Editing an antibody against a Flavobacterium helix-turn-helix protein

The starting design was an antibody Fv, a heavy chain (HC) paired with a light chain (LC), that had no dependable position on its target, a Cro/C1-type HTH DNA-binding domain-containing protein from Flavobacterium. Every structure and binding outcome here was predicted from a modeled interface, and none was measured.

Target sequence: MQSELDNIKETLTERIRILFMEQHNGNKLQFAKKVGCDEKTLRLVFDKNQGMTMNLFFKIAHALKVEPSELIKDLKIDFENDI

Starting design: VH: QVQLVQSGAEVRKPGASVKVSCKASGDISRSSSISWVRQAPGQGLEWMGSIVPSFGSTAYAQKFQGRVTITADESTSTAYMELSSLRSEDTAIYYCARADPKSFAFDSWGKGTLVTVSS VL: DIQMTQSPSTLSASIGDRVTITCRASEGIENYLAWYQQKPGKAPKLLIYKASNLESGAPSRFSGSGSGTDFTLTISSLQPDDFATYYCQQGAFGPWTFGGGTKLEIK

A model of the two together, with the target as the first chain:
């Protein structure tokens, strides 16, 4: 369960990271300002795989101009022990 | 491991358009970005734009805004770059490259597509 | 746009030499700096990412260092396969930009 949750968080973080890079928001401080959070919060999410609040998630999606549903699309919890 | 296979060389007259394809194979994550980078003869590398196919999200270098269109067909794992209103200065090798979100670097490159624009 | 200034533009060296190529960014880019090797008629190949991480399959004689604005690619003992053009690239700010290249030639 926990390793599955860590994988999901990392995948979501990777999606956010590539969109952040593509949209020319490369500086984490500048992106944090656009999102409305401090840079330390983004570092914990990006570098330490820390989970984000739903409020932060929606703010990130808004800053990236992406529907929140597209960010989580096809993320699946695979409980390998179920058969 | 990702391989990028590009379409063949093209010859065009000034004022025409060209569309180059880039088919990805291997394990392509939903967060992969495909960029287009060109190189004129004897010149350096110039980033033109990119797409994240899973989101349809595009970005373009200002120099190419309005002339370049980057699209993707996720079902075939293929990205496309169309450059319109061609000029002789657009003669170049056009590469596609995959951006790795963990490294912020282009870790896979196509072999390039030569586009020659001549009257 | 962030300008990437490489130096030297051309470097002549002998097999066995230690070679250093530099790259300077017009603004701070933390460690989001990559190095590529390109041989004539071939696509660029990633050597170093995030300033100092050697890409899988790249020879251990290649190393990268630096952060902020000043970066260095070092080849500890030059081999025949290393004569090529080298590019740096910043990935911190869009648009992604490349240095002008350094052509490494046999002396």
């Amino acid at each position: 369960m926990q390793s599955e949750l860590d994988n999901i968080k990392e995948t979501l973080t990777e999606r956010i990271r590539i969109l952040f890079m593509e949209q020319h928001n490369g500086n984490k401080l500048q992106f944090a300002k656009k999102v409305g959070c401090d840079e330390k919060t983004l570092r914990l999410v990006f570098d330490k795989n820390q989970g984000m609040t739903m409020n932060l998630f929606f703010k990130i999606a808004h800053a990236l101009k992406v529907e929140p549903s597209e960010l989580i699309k096809d993320l699946k919890i695979d409980f390998e022990n179920d058969i | 491991q990702v391989q990028l296979v590009q379409s063949g060389a093209e010859v065009r007259k000034p004022g025409a358009s060209v569309k180059v394809s880039c088919k990805a194979s291997g394990d392509i994550s939903r967060s992969s970005s495909i960029s287009w980078v060109r190189q004129a003869p004897g010149q350096g590398l110039e980033w033109m734009g990119s797409i994240v196919p899973s989101f349809g999200s595009t970005a373009y270098a200002q120099k190419f805004q309005g002339r370049v269109t980057i699209t993707a067909d996720e079902s075939t794992s293929t990205a496309y770059m169309e450059l319109s209103s061609l000029r002789s200065e657009d003669t170049a090798i056009y590469y596609c490259a995959r951006a790795d979100p963990k490294s912020f670097a282009f870790d896979s490159w196509g072999k390039g597509t030569l586009v020659t624009v001549s009257s | 746009d962030i300008q990437m200034t490489q130096s030297p533009s051309t470097l002549s060296a002998s097999i066995g030499d230690r070679v250093t190529i530099t790259c300077r960014a017009s603004e701070g880019i933390e460690n989001y700096l990559a190095w590529y090797q390109q041989k004539p008629g071939k696509a660029p190949k990633l050597l170093i990412y995030k300033a100092s991480n050697l890409e899988s399959g790249a020879p251990s004689r290649f190393s990268g260092s630096g952060s902020g604005t000043d970066f260095t690619l070092t080849i500890s003992s030059l081999q025949p396969d290393d004569f090529a053009t080298y590019y740096c690239q910043q990935g911190a700010f869009g648009p992604w930009t490349f240095g002008g290249g350094t052509k490494l030639e046999i002396k």

Numbering runs sequentially along each chain, and residues without an HC or LC label belong to the target. Each mutant was compared with the parent sequence, the best design up to that point.

1. The first mutant combined HC Arg30→Thr/Ser31→Asn in CDR-H1 with HC Ala59→Arg in CDR-H2. With the parent sequence unplaced, none of the old residues had known contacts. The set was expected to reduce affinity. The mutant also lacked a reliable pose, so no contact explained the decline.

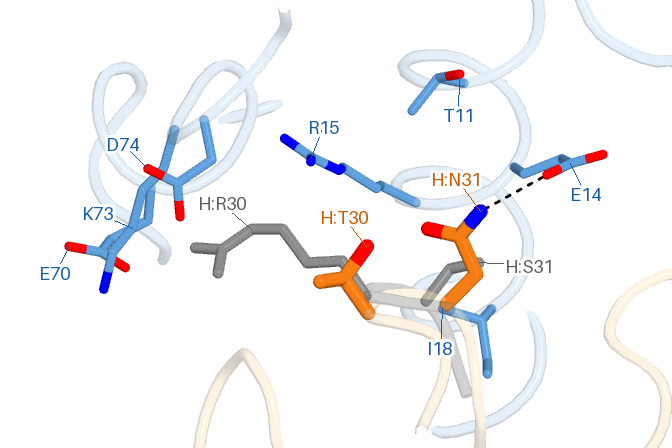
HC Arg30→Thr/Ser31→Asn near target Arg15, Glu70 and Lys73, with old side chains gray, new ones orange and target residues blue. In every panel, a dashed line is a polar contact in that particular model; some don't hold up in repeat predictions, and the text doesn't count them.

2. HC Pro101→Leu replaced a rigid CDR-H3 residue that had no assignable partner. Reduced affinity was predicted, and the antibody remained unplaced. Proline restricts the backbone, so losing it may have loosened the loop.

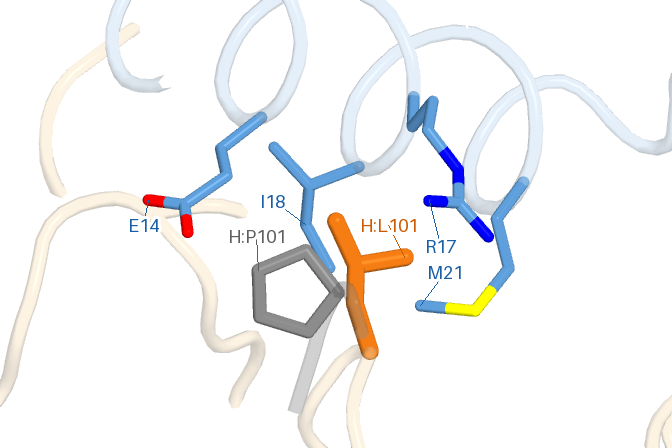
HC Pro101→Leu with target Glu14, Arg17, Ile18 and Met21.

3. HC Val52→Thr/Pro101→Val and LC Gly94→Ser altered CDR-H2, CDR-H3 and CDR-L3, again at positions without established contacts. Together they were expected to lower affinity. No trustworthy pose emerged, and the three effects could not be separated.

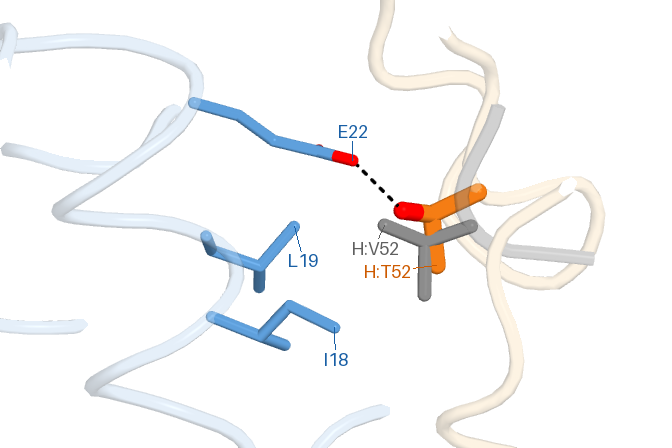
HC Val52→Thr with target Ile18, Leu19 and Glu22.

4. LC Tyr32→Lys/Phe93→Thr/Gly94→Leu removed two aromatic rings and a glycine from CDR-L1 and CDR-L3, none with a known partner. The prediction was for reduced affinity. The binding position stayed uncertain, leaving the cause open.

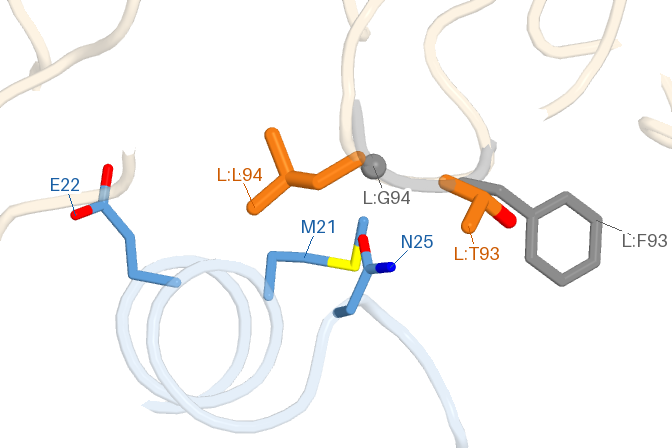
LC Phe93→Thr/Gly94→Leu with target Met21, Glu22 and Asn25, the old binder overlaid on the new pose.

5. HC Thr58→Asn swapped one polar CDR-H2 residue, with no defined contacts, for another. Affinity was expected to stay about the same, and the parent sequence was kept. The asparagine only grazed Glu22, probably too lightly to matter.

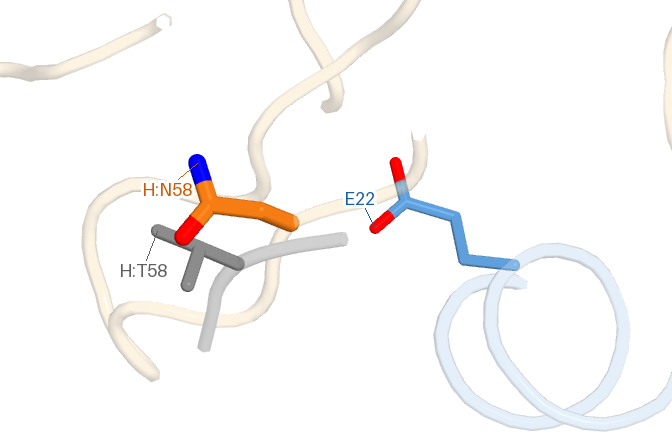
HC Thr58→Asn with target Glu22.

6. HC Ser31→Thr added a methyl group to a CDR-H1 residue whose partners were still unknown. This was expected to reduce affinity. The mutant found no settled position that could show why.

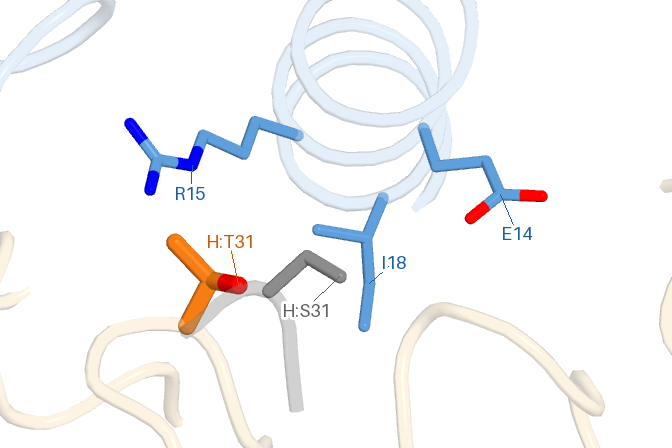
HC Ser31→Thr with target Glu14, Arg15 and Ile18.

7. LC Ile29→Val/Phe93→Leu/Gly94→Lys changed one CDR-L1 and two CDR-L3 positions, all without established contacts. The combination was expected to enhance affinity greatly, and it became the parent sequence. The antibody now had a defined pose. LC Lys94 lay against Met21 and Asn25, formed a salt bridge with Glu22 and shared a backbone-to-backbone hydrogen bond with Asn25. LC Leu93 rested on the loop residues Gly26 and Asn27, while LC Val29 made no lasting contact. Lysine plausibly suited this spot because its hydrocarbon stem can cover methionine while its tip reaches an acid, though no mutant isolated it.

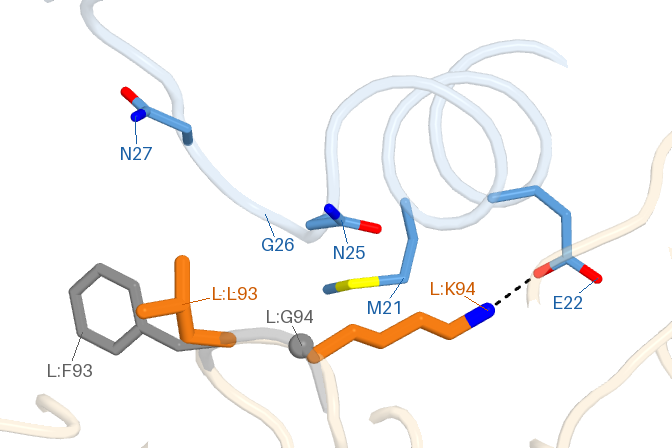
LC Phe93→Leu/Gly94→Lys with target Met21, Glu22, Asn25, Gly26 and Asn27, the old binder overlaid on the new pose.

8. HC Phe104→Asp put an acid in place of a CDR-H3 ring that had pressed against Arg17, Ile18 and Met21 on a target helix. A large reduction in affinity was expected. The pose was no longer reliable. Despite the nearby arginine, this patch probably needed a broad nonpolar cover, which a short, charged side chain cannot supply.

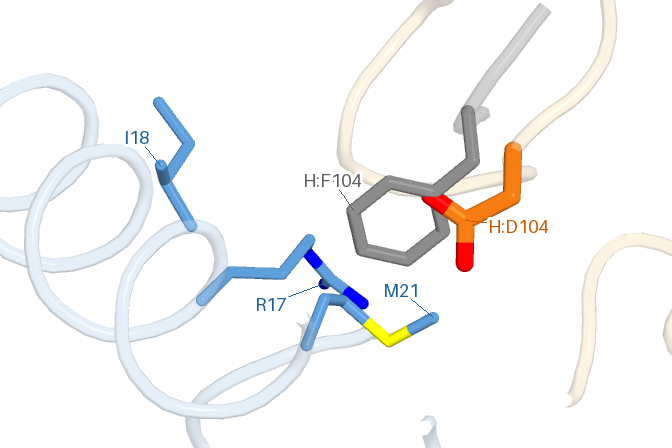
HC Phe104→Asp with target Arg17, Ile18 and Met21.

9. Next came HC Arg30→Asn/Pro101→Leu and LC Trp96→Tyr. HC Arg30 had lain along the like-charged Arg15 and Lys73, holding Glu70 through a salt bridge and a hydrogen bond to its backbone. HC Pro101 had touched Glu14 and Ile18, its backbone hydrogen-bonding to Arg17, and LC Trp96 had met Met21. The mutant was expected to reduce affinity sharply. It lost its defined pose, perhaps because three contact points were disturbed at once.

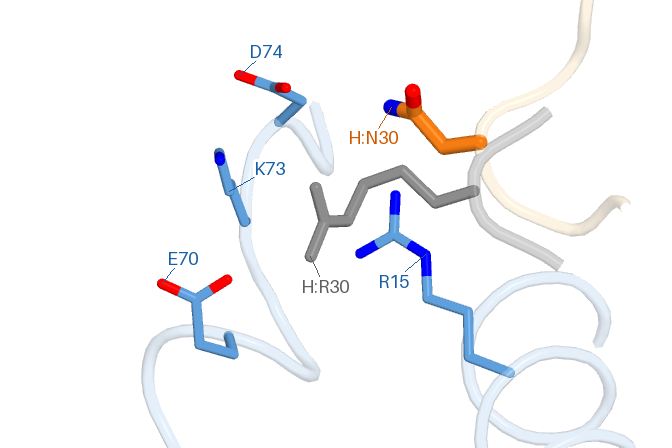
HC Arg30→Asn with target Arg15, Glu70, Lys73 and Asp74.

10. HC Ser29→Pro changed a CDR-H1 residue with no persistent target contact. It was expected to enhance affinity substantially and was carried forward into the parent sequence. The proline did not engage the target either, so contacts did not explain the gain. It may have stiffened the loop in a shape that presented HC Arg30 and HC Ser31 well.

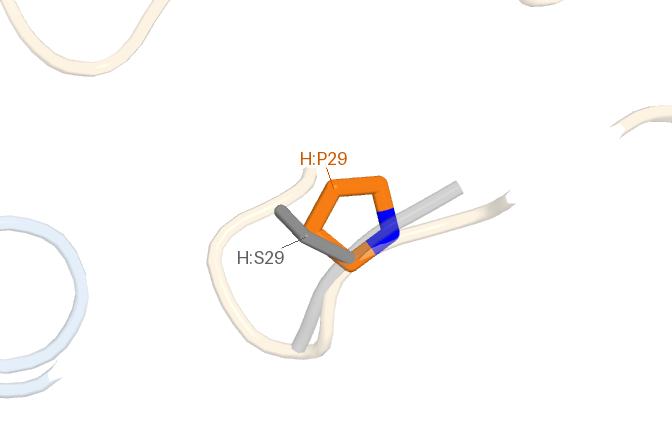
HC Ser29→Pro, with no target residue near enough to be drawn.

11. HC Ser31→Tyr placed a large ring where serine had nestled against Glu14 and Arg15. Predicted affinity fell steeply. The tyrosine reached Arg15, Ile18 and Leu19 and hydrogen-bonded to the Glu70 backbone. However, HC Arg30 lost its own bond to that backbone and its contact with Arg15, and HC Val52 lost Ile18. The ring seemed to gain its contacts by displacing its neighbors.

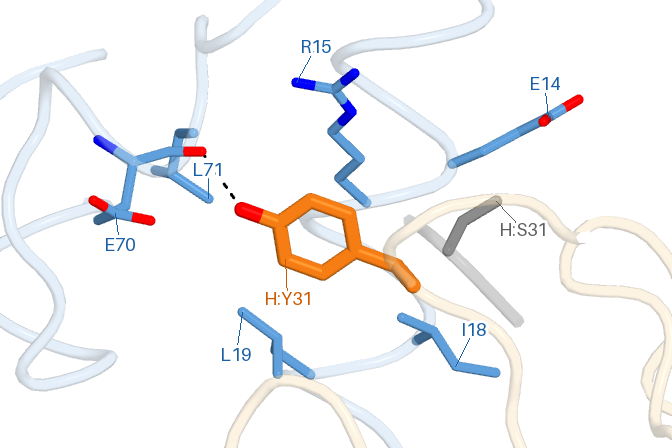
HC Ser31→Tyr with target Glu14, Arg15, Ile18, Leu19, Glu70 and Leu71.

12. HC Ser31→Glu/Ser33→Leu/Ile51→Leu spanned CDR-H1 and CDR-H2. HC Ser31 had touched Glu14 and Arg15, HC Ser33 had touched Ile18, and the HC Ile51 backbone had hydrogen-bonded to Glu22. The trio was expected to reduce affinity. HC Glu31 gained a salt bridge with Arg15 but sat close to the like charge of Glu14. HC Leu33 met Ile18 and Glu22, HC Leu51 kept the backbone bond, and HC Pro101 lost Ile18. Repulsion or crowding could have outweighed the new bridge.

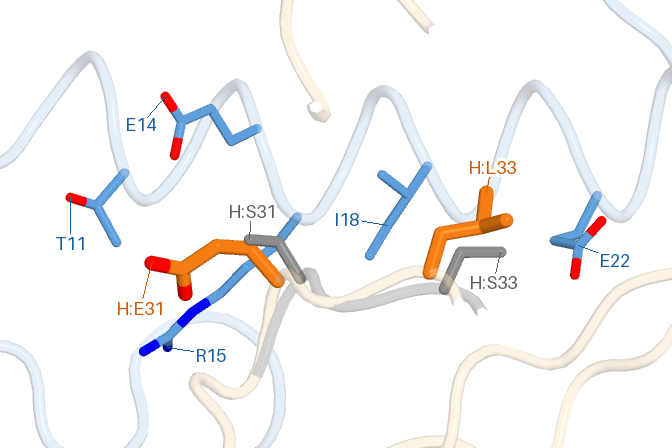
HC Ser31→Glu/Ser33→Leu with target Glu14, Arg15, Ile18 and Glu22.

13. HC Arg30→Tyr replaced the side chain that had run past Arg15 and Lys73 and gripped Glu70. This single edit was expected to reduce affinity greatly. Tyrosine still touched both basic residues and hydrogen-bonded to Glu70, but the salt bridge was gone and HC Ser31 lost Glu14. The charge pairing was apparently worth more than relief from the neighboring positive charges.

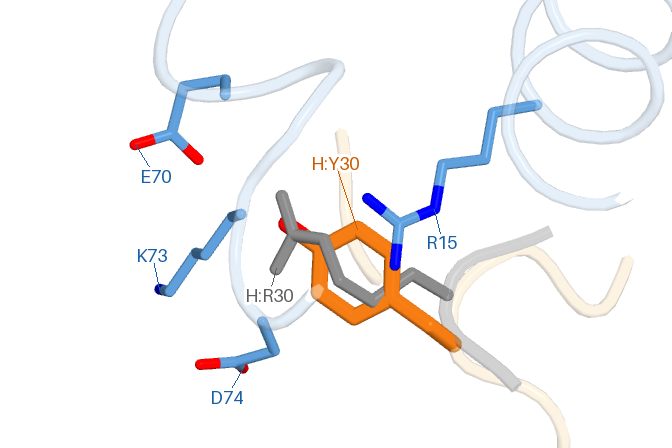
HC Arg30→Tyr with target Arg15, Glu70, Lys73 and Asp74.

14. HC Arg30→Asp/Ser50→His and LC Lys94→Asn changed three polar contacts. HC Arg30 had bridged to Glu70, HC Ser50 had hydrogen-bonded to Glu22, and LC Lys94 had bridged to Glu22 while touching Met21 and Asn25. The expected result was a severe drop in affinity. The antibody could no longer be placed with confidence. Removing positive partners from both glutamates was a likely cause, although the blame could not be divided.

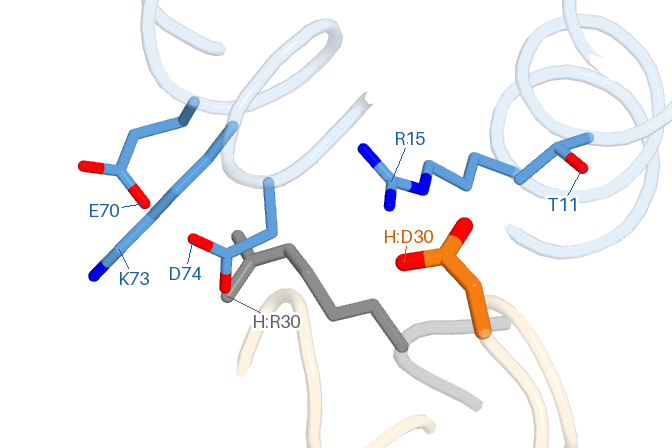
HC Arg30→Asp with target Arg15, Glu70, Lys73 and Asp74, the mutant overlaid on the earlier design's pose.

15. HC Phe55→Val shrank a CDR-H2 side chain that had nested among Leu19, Val66, Glu70 and Leu71. It was expected to reduce affinity by a wide margin. The pose became uncertain. Valine is also hydrophobic, so the ring's size and shape probably mattered for spanning this largely nonpolar patch.

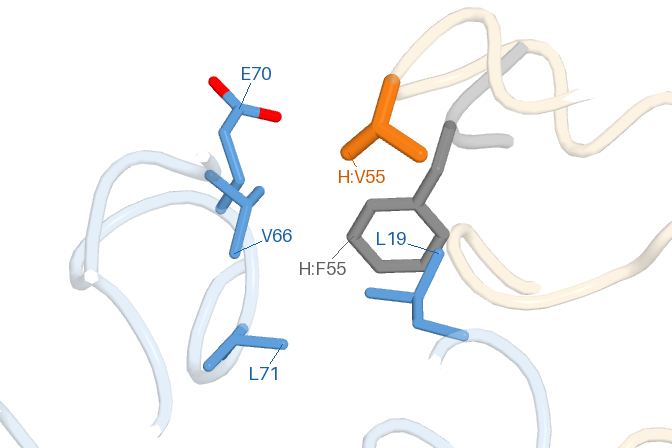
HC Phe55→Val with target Leu19, Val66, Glu70 and Leu71.

16. In HC Phe55→Leu/Pro101→His/Phe104→Pro, the first residue had covered the Leu19 and Leu71 patch, the second had contacted Glu14, Arg17 and Ile18, and the third had covered Arg17, Ile18 and Met21. Much weaker affinity was predicted. No dependable pose remained, which was consistent with the earlier losses on replacing each of these residues alone.

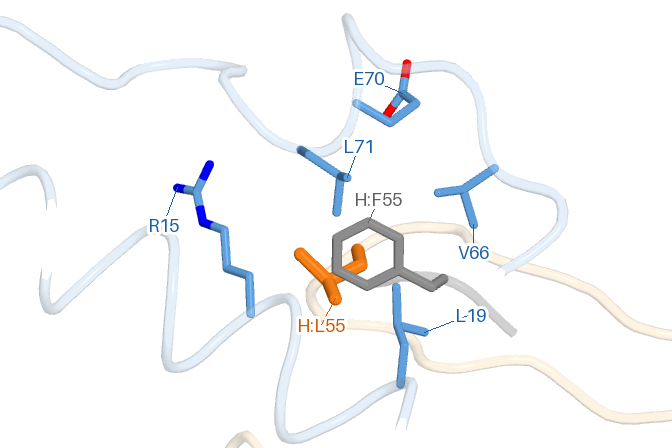
HC Phe55→Leu with target Arg15, Leu19, Val66, Glu70 and Leu71.

17. HC Ile28→Thr/Ser57→Asn was paired with LC Leu93→Asn. HC Ile28 in CDR-H1 had made no sustained contact, HC Ser57 in CDR-H2 had touched Glu22, and LC Leu93 had rested on Gly26. The mutant was expected to enhance affinity and became the parent sequence. HC Thr28 stayed clear of the target, HC Asn57 spread across Leu19, Glu22 and Gln23, and LC Asn93 hydrogen-bonded to the Asn25 backbone. Elsewhere, LC Tyr32 and the HC Lys102 backbone gained hydrogen bonds to Arg17. The amides may have suited these mostly polar surroundings, but no one edit could be credited.

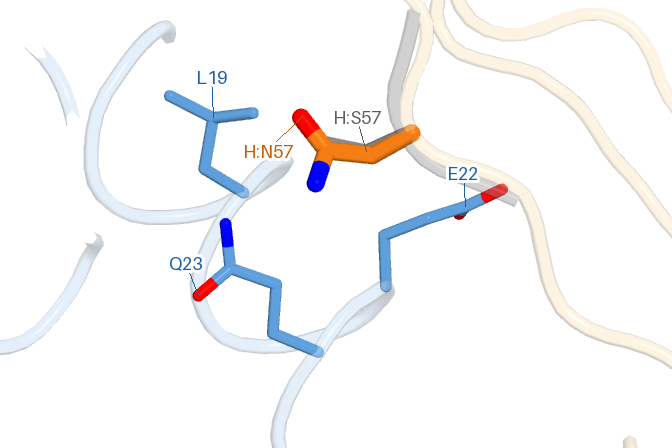
HC Ser57→Asn with target Leu19, Glu22 and Gln23.

That mutant was the best design overall, with a confidently modeled interface and far higher expected affinity than the start. Relative to the starting design, it carried HC Ile28→Thr/Ser29→Pro/Ser57→Asn and LC Ile29→Val/Phe93→Asn/Gly94→Lys.

Final design: VH: QVQLVQSGAEVRKPGASVKVSCKASGDTPRSSSISWVRQAPGQGLEWMGSIVPSFGNTAYAQKFQGRVTITADESTSTAYMELSSLRSEDTAIYYCARADPKSFAFDSWGKGTLVTVSS VL: DIQMTQSPSTLSASIGDRVTITCRASEGVENYLAWYQQKPGKAPKLLIYKASNLESGAPSRFSGSGSGTDFTLTISSLQPDDFATYYCQQGANKPWTFGGGTKLEIK

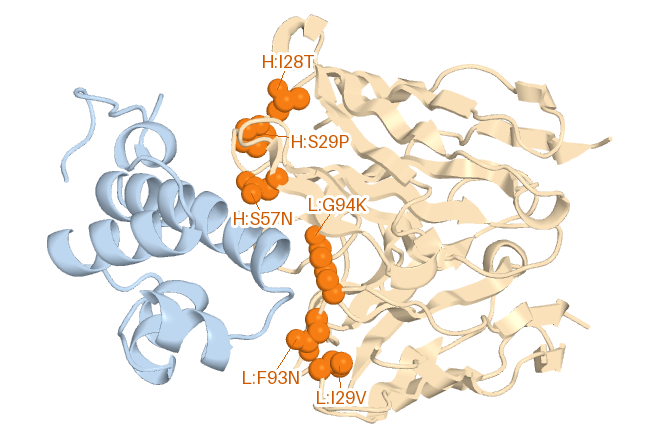
The whole final complex, with the target pale blue, the binder pale orange and side chains that differ from the start as orange spheres.

For this target, the predictions favored aromatic cover on two largely nonpolar patches: HC Phe104 over Arg17, Ile18 and Met21, with LC Trp96 alongside, and HC Phe55 among Leu19, Val66 and Leu71. They also favored long, positive side chains facing the target's acids, with HC Arg30 at Glu70 and LC Lys94 at Glu22. In the final model, HC Lys102 likewise paired with Glu10 and Glu14, and LC Glu30 with Lys28 and Arg43, though neither was edited.

Around those anchors, the predictions preferred a small serine at HC 31, prolines at HC 29 and HC 101 and, as part of a combined change, asparagines at HC 57 and LC 93. They argued against shrinking either phenylalanine, removing the charge facing Glu70, or adding bulk at HC 31, where new contacts came at the expense of existing ones.